Scientist: The target is a bacterial extradiol ring-cleavage dioxygenase LigAB LigA subunit domain-containing protein.

Target sequence: MPREIPAQEQSRKWFRSHLLGREVELQDLYELPQGELDLLMAETAEIRSDPENRARSHGRWCTAGYVLELARIIDTRRDN

Starting minibinder: SFEEVEKVAREIYEKFKKYLPKDTRKVAEYVKEKIKKAKKEKALIYAEAFLAAYMFYHEENGNLSEEKEEELFESANELLKEIQ

Predicted complex (target, then binder):
């Protein structure tokens, strides 16, 4: 249960995932099962593929970019 | 682990904080040199840390600019290609 965000966590980006039905923080990316990581990559890639999403919410557009790129690297490491 | 990525990202942030907003490629070149000397697993940690360092910087200094976002993600893709 969240009570108060630590100062450390305030420097992290997080992303509201509609496909997963929850907020996803950077730390979560390292713990997601592969199926959920795949869904997250697809969701964020779709957001990044449509420039209207940038106009709709610049913050969500940017966060989706970070999540996608980090998730791709994590996916690559798992396939190693 | 996230802890290792966060630790390296903090080191990058402190070392390059004056270059982070101005010269993404200078920071990327530093990370690329580390990647070239590292085994694959450690190299991936450096690539992850590069992105995390920018997230930390932008969290403290406001939203990402469109120009910096484009430079950042282009550099991230180049780093990933260096790893295979």

Colleague: All structures and outcomes here are computed predictions, with no experiment to confirm them.

Scientist: The first step is F2E. The binder's Phe2, in helix 1, rests against target Leu26, Gln27 and Tyr30. What happens?

Colleague: It is expected to hurt, and the binder has no reliable placement. A negative charge probably suits this largely nonpolar patch poorly. The start remains the baseline.

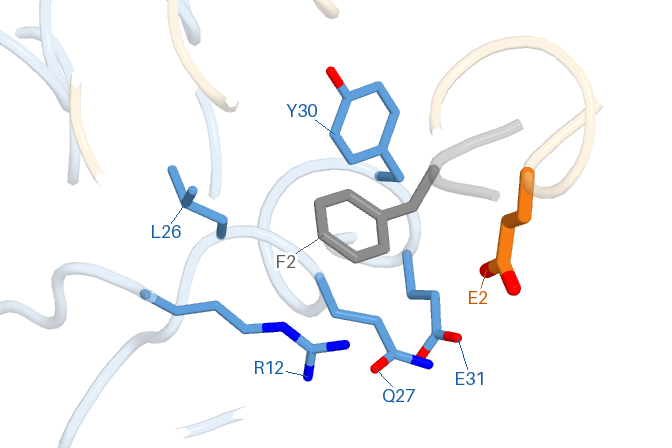
F2E overlaid on the earlier pose near target Leu26, Gln27 and Tyr30, with the old side chain gray, the new orange and target residues blue. Throughout, dashed lines are the polar contacts of just the one model drawn; a bond that most other predictions lack is treated as absent in the text.

Scientist: What about F73I? Phe73, in binder helix 4, lies against target Gly65, Tyr66 and Glu69.

Colleague: The modelled interface deteriorates and the pose becomes uncertain. Branched isoleucine may not cover this surface as a flat ring does.

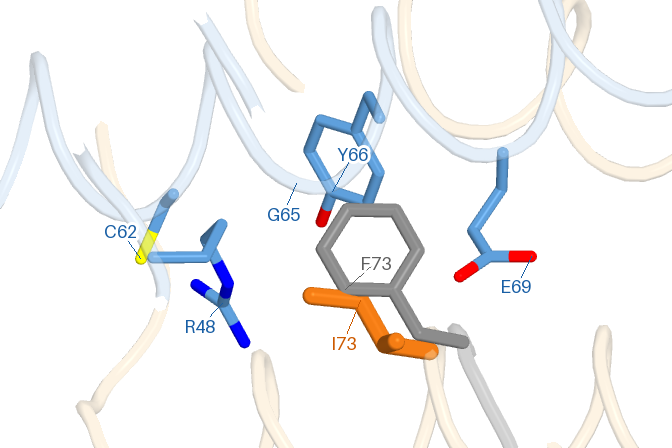
F73I beside target Gly65, Tyr66 and Glu69.

Scientist: And E69K? The binder's own Glu69 forms a salt bridge with target Arg48 and touches Cys62.

Colleague: That is predicted to be damaging, with no dependable pose. Lysine would presumably turn attraction to Arg48 into repulsion.

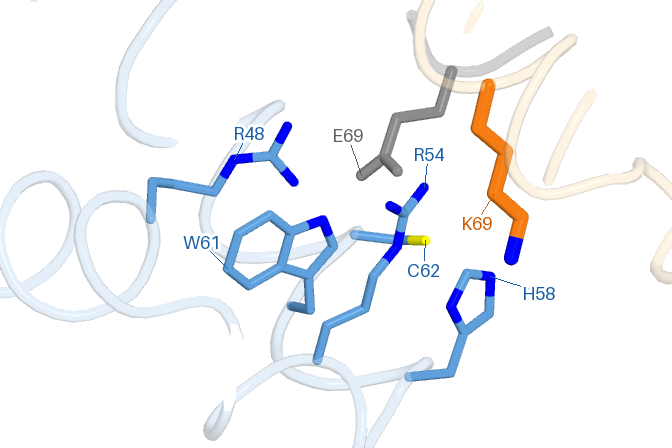
E69K overlaid on the earlier pose near target Arg48 and Cys62.

Scientist: Next come L44V and L72Q. Leu44, in binder helix 3, contacts target Ile73 and Arg77, while binder Leu72 meets target Tyr66.

Colleague: The modelled interface deteriorates sharply, leaving no trustworthy placement. Both mutations could reduce hydrophobic packing, but their effects cannot be separated.

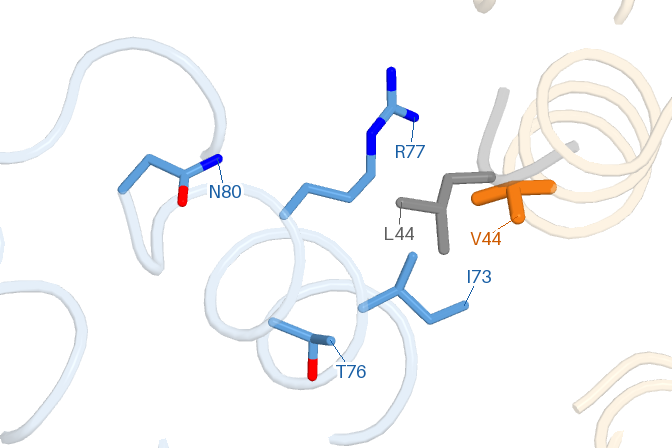
L44V near target Ile73 and Arg77.

Scientist: How about E48V with E69G? Binder Glu48 hydrogen-bonds to target Tyr30, touches Leu70 and Ile73, and pairs with Arg77. Binder Glu69 pairs with target Arg48.

Colleague: Together they are expected to hurt badly, and the pose is unresolved. Losing both acidic groups is a plausible cause, and glycine may also loosen the helix.

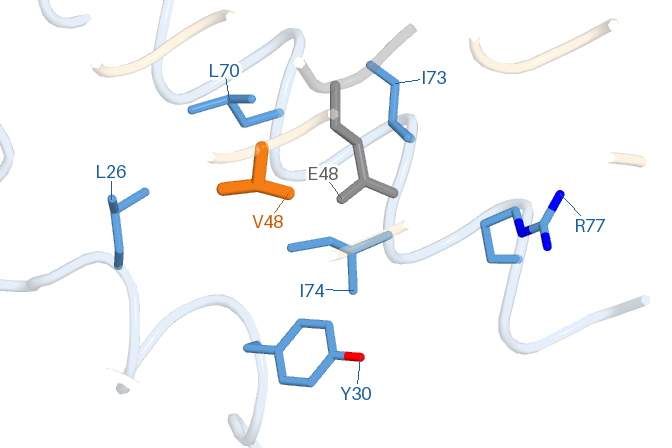
E48V among target Tyr30, Leu70, Ile73 and Arg77.

Scientist: And N77T, where Asn77 in binder helix 4 just grazes target Glu69?

Colleague: It is predicted to be damaging, with no clear pose. That faint contact hardly explains the result.

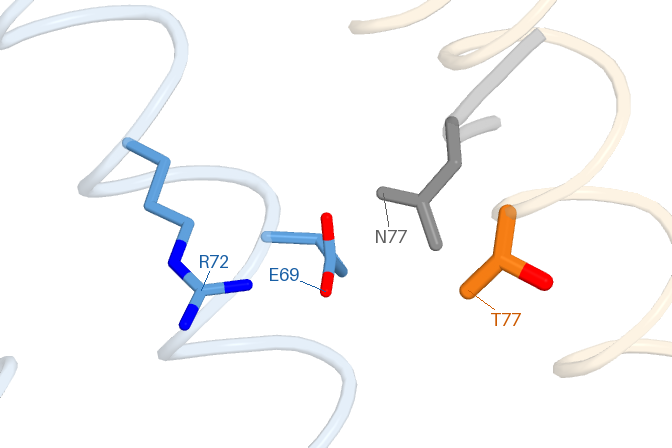
N77T near target Glu69 and Arg72.

Scientist: K40F replaces a helix 3 lysine that touches and hydrogen-bonds to target Asn80. What follows?

Colleague: It is predicted to be tolerated, without gain, so the baseline stays. Phenylalanine still touches Asn80, and the hydrogen bond appears dispensable.

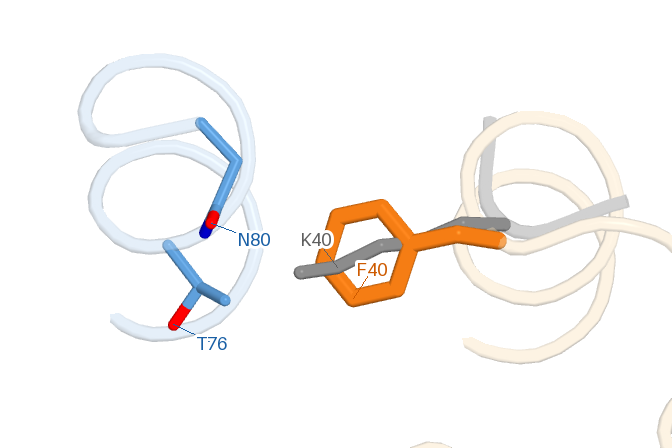
K40F near target Thr76 and Asn80.

Scientist: What of L64S? Leu64, in a binder loop, only brushes target Tyr66.

Colleague: It is expected to hurt, and the placement becomes doubtful. The contacts offer little explanation, though leucine might support the loop.

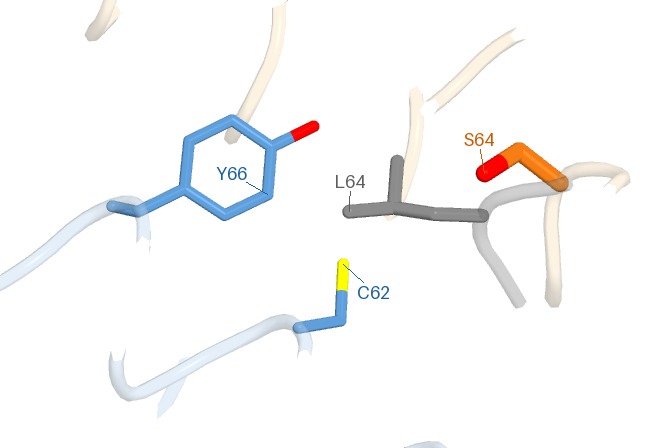
L64S near target Cys62 and Tyr66.

Scientist: And I45T? Ile45, in binder helix 3, scarcely reaches target Arg77.

Colleague: The modelled interface improves, making this the baseline. Threonine hydrogen-bonds to Arg77, whose charged tip probably prefers a polar partner. Binder Asn63 also gains contact with target His58 and Cys62, and binder Leu80 with target Thr76.

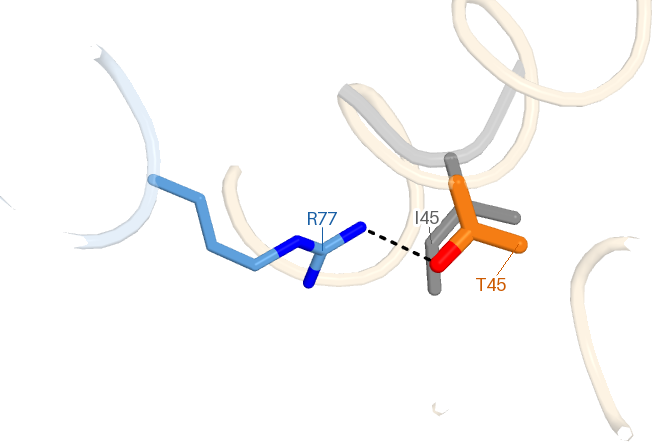
I45T beside target Arg77.

Scientist: Next is N77R. Binder Asn77 lightly touches target Glu69 and Arg72.

Colleague: This is predicted to be advantageous and is carried forward. The long arginine lies against target Glu69 and forms a salt bridge, apparently outweighing the like charge of nearby Arg72. Binder Glu59 also picks up target Arg12.

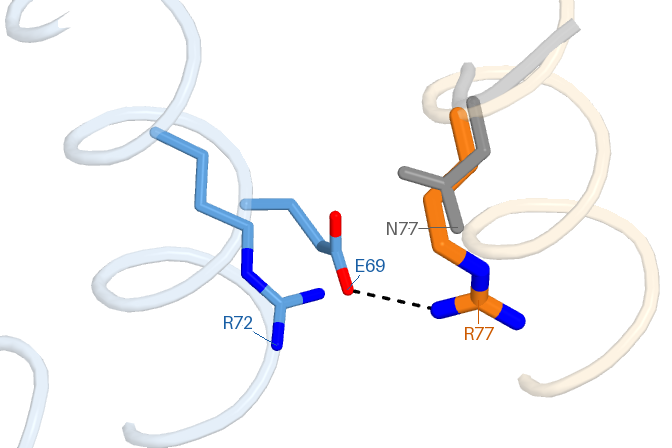
N77R near target Glu69 and Arg72.

Scientist: What does F2Q do to binder Phe2's contact with target Leu26, Gln27 and Tyr30?

Colleague: The modelled interface holds about level, so Phe2 stays. Glutamine keeps only Tyr30. Among other shifts, binder Thr45 loses its hydrogen bond and binder Glu69 gains one to target His58. Glutamate's earlier problem may therefore be its charge more than the missing ring.

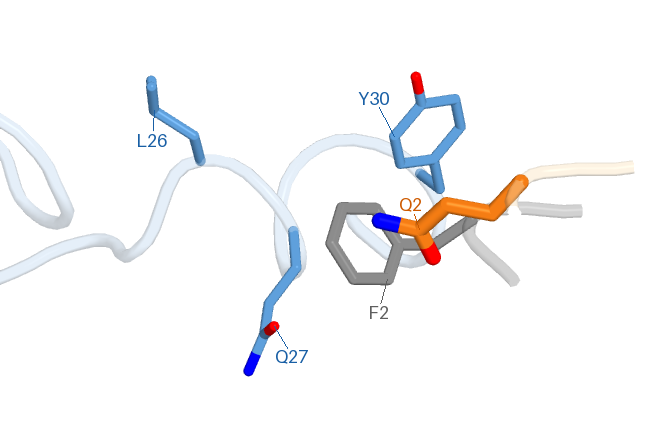
F2Q beside target Leu26, Gln27 and Tyr30.

Scientist: Now H58L with F73Y. Binder His58 grazes target Cys62 and Tyr66, while binder Phe73 contacts target Arg48, Gly65, Tyr66 and Glu69.

Colleague: The pair is expected to hurt. Tyrosine keeps those contacts and adds hydrogen bonds to Tyr66 and Glu69, while leucine just reaches target Thr63. The pose shifts, however, and binder Asn63 loses its packing. That may outweigh the new bonds, though neither mutation can be blamed alone.

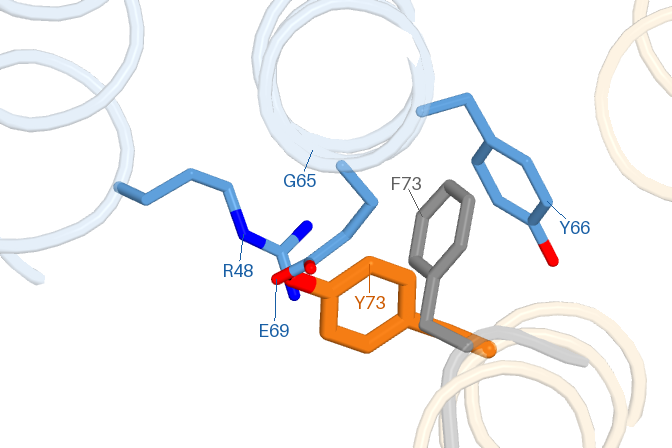
F73Y near target Arg48, Tyr66 and Glu69, with the old binder overlaid on the new pose.

Scientist: And L44W with T45E? Binder Leu44 touches target Ile73 and Arg77, and binder Thr45 hydrogen-bonds to that arginine.

Colleague: They are predicted to be tolerated, but are not kept. Tryptophan additionally reaches target Thr76 and Asn80, and glutamate forms a salt bridge with target Arg77. Contacts lost by binder Glu69, Phe73 and Arg77 may cancel those gains.

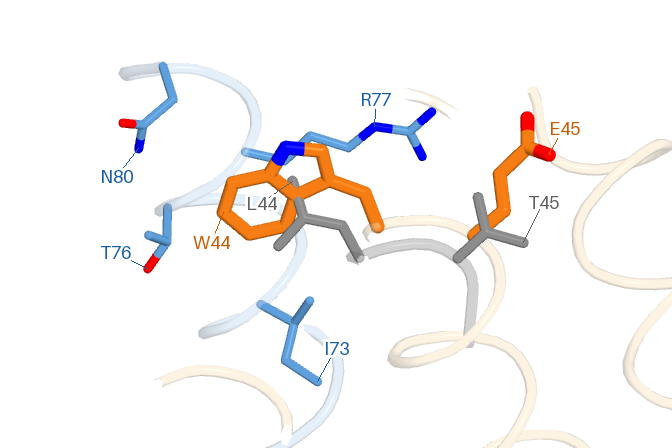
L44W and T45E near target Ile73, Thr76, Arg77 and Asn80.

Scientist: What about A47V, where Ala47 in binder helix 3 sits against target Ile73?

Colleague: The modelled interface deteriorates. Valine still meets Ile73, but binder Leu80 and Gln84 lose target Thr76. The extra bulk may nudge the binder's end away.

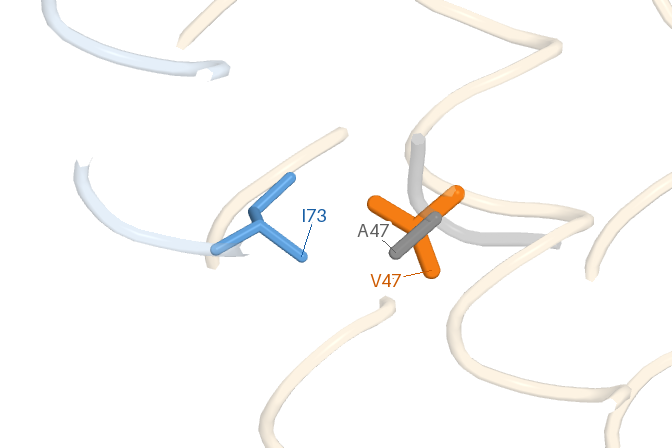
A47V beside target Ile73.

Scientist: Then V31I with L51A? Val31, in binder helix 2, has no consistent target contact. Leu51, in helix 3, rests on target Glu69 and Leu70.

Colleague: They are predicted to be severely damaging, and no convincing pose emerges. Alanine probably leaves a gap in the interface, although V31I could also disturb the fold.

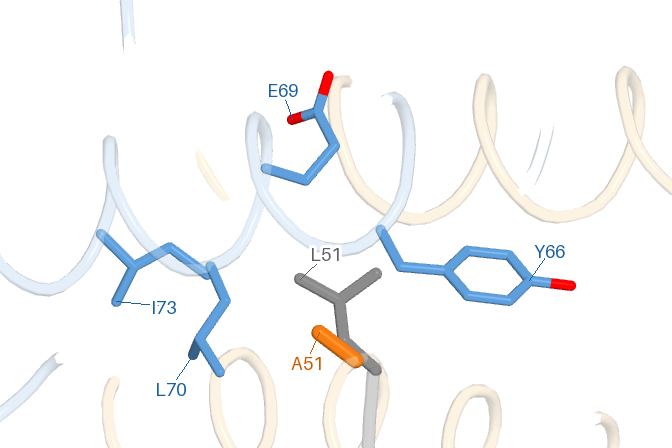
L51A near target Tyr66, Glu69, Leu70 and Ile73.

Scientist: How do M55F and N63P fare? Met55, in binder helix 3, touches target Lys13, Leu26 and Tyr66. Asn63, in the binder's loop, touches target His58 and Cys62.

Colleague: They are expected to help, and both join the baseline. Phenylalanine nestles against target Trp14, Leu26 and Tyr66, while proline retains His58. Aromatic packing, a stiffer loop or both could be responsible.

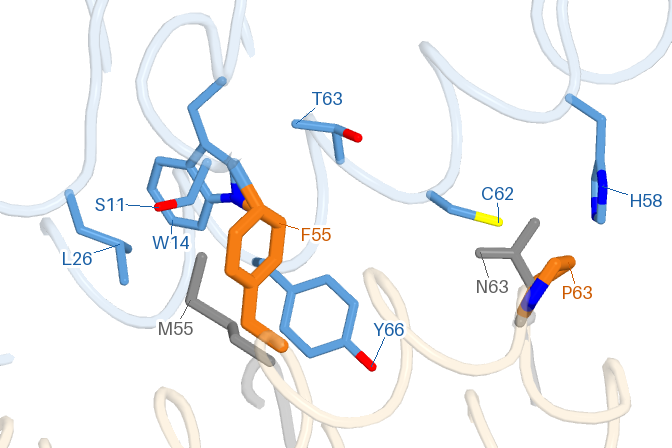
M55F and N63P near target Trp14, Leu26, His58 and Tyr66.

Scientist: And F2K with F55R? Binder Phe2 covers target Leu26, Gln27 and Tyr30, and binder Phe55 meets target Trp14, Leu26 and Tyr66.

Colleague: The modelled interface deteriorates greatly. Lysine keeps only Tyr30, arginine loses Trp14, and the pose moves. Charges seem poorly suited to the surface around target Leu26, though each mutation's share is unknown.

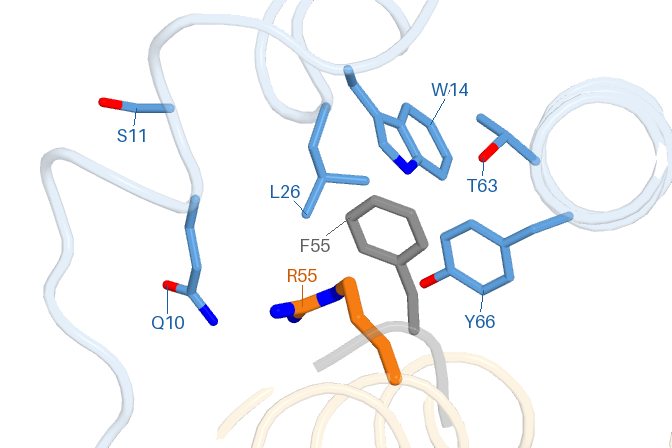
F55R near target Trp14, Leu26 and Tyr66.

Scientist: What about F55Y alone, changing the ring that meets target Trp14, Leu26 and Tyr66?

Colleague: It is predicted to be tolerated, leaving the baseline unchanged. Tyrosine loses Trp14 but hydrogen-bonds to the backbone of target Lys13, perhaps an even trade.

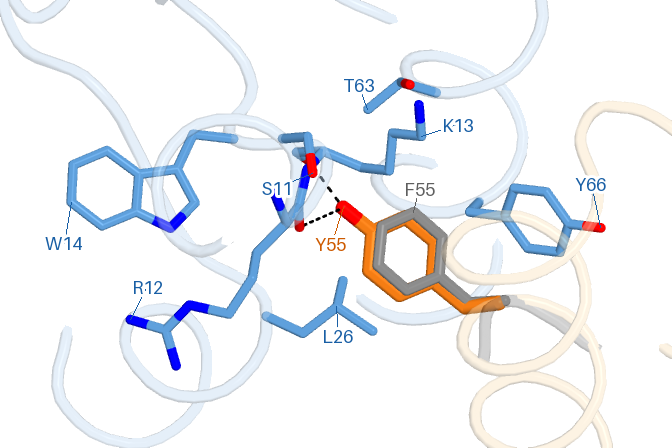
F55Y near target Lys13, Trp14, Leu26 and Tyr66.

Scientist: And L51R, at the binder leucine lying on target Glu69 and Leu70?

Colleague: It is expected to hurt greatly. Arginine keeps both contacts and adds target Ile73, but binder Ala47, Leu72 and Arg77 lose packing. A long, charged side chain probably fits this hydrophobic spot badly and displaces its neighbors.

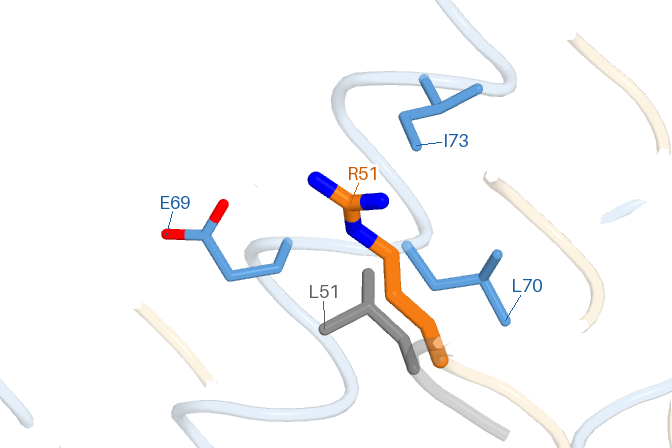
L51R beside target Glu69, Leu70 and Ile73.

Scientist: Which design is best overall?

Colleague: The one carrying I45T, M55F, N63P and N77R. Its interface is confidently predicted and, as modelled, far better than the start's.

Final sequence: SFEEVEKVAREIYEKFKKYLPKDTRKVAEYVKEKIKKAKKEKALTYAEAFLAAYFFYHEENGPLSEEKEEELFESARELLKEIQ

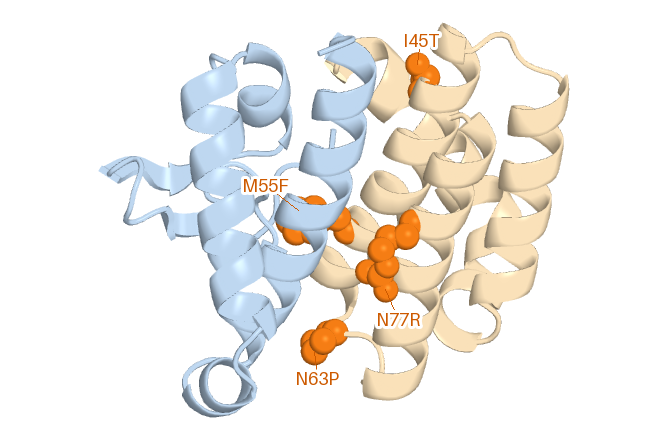
The final complex, with the target pale blue, the binder pale orange and side chains differing from the start as orange spheres.

Scientist: So what does this target want from a binder?

Colleague: The predictions favor a hydrophobic center on helices 3 and 4. That means leucine at binder position 51 against target Leu70, small alanine at 47 against target Ile73, and aromatic rings at 55 and 73 around target Tyr66. Phenylalanine and tyrosine both serve at 55, while only phenylalanine has support at 73.

Around that center, they favor complementary polar groups: binder Glu48 and Thr45 facing target Arg77, binder Glu69 facing target Arg48, and binder Arg77 facing target Glu69. Binder position 2 accepts phenylalanine or glutamine, 40 accepts lysine or phenylalanine, and the favored loop has Pro63 and Leu64.

They disfavor the charged replacements tried at binder positions 2 and 51, and possibly 55, along with charge reversal at 69, added bulk at 47, serine at 64, isoleucine at 73 and threonine at 77. A new contact is not necessarily expected to help when it costs packing elsewhere.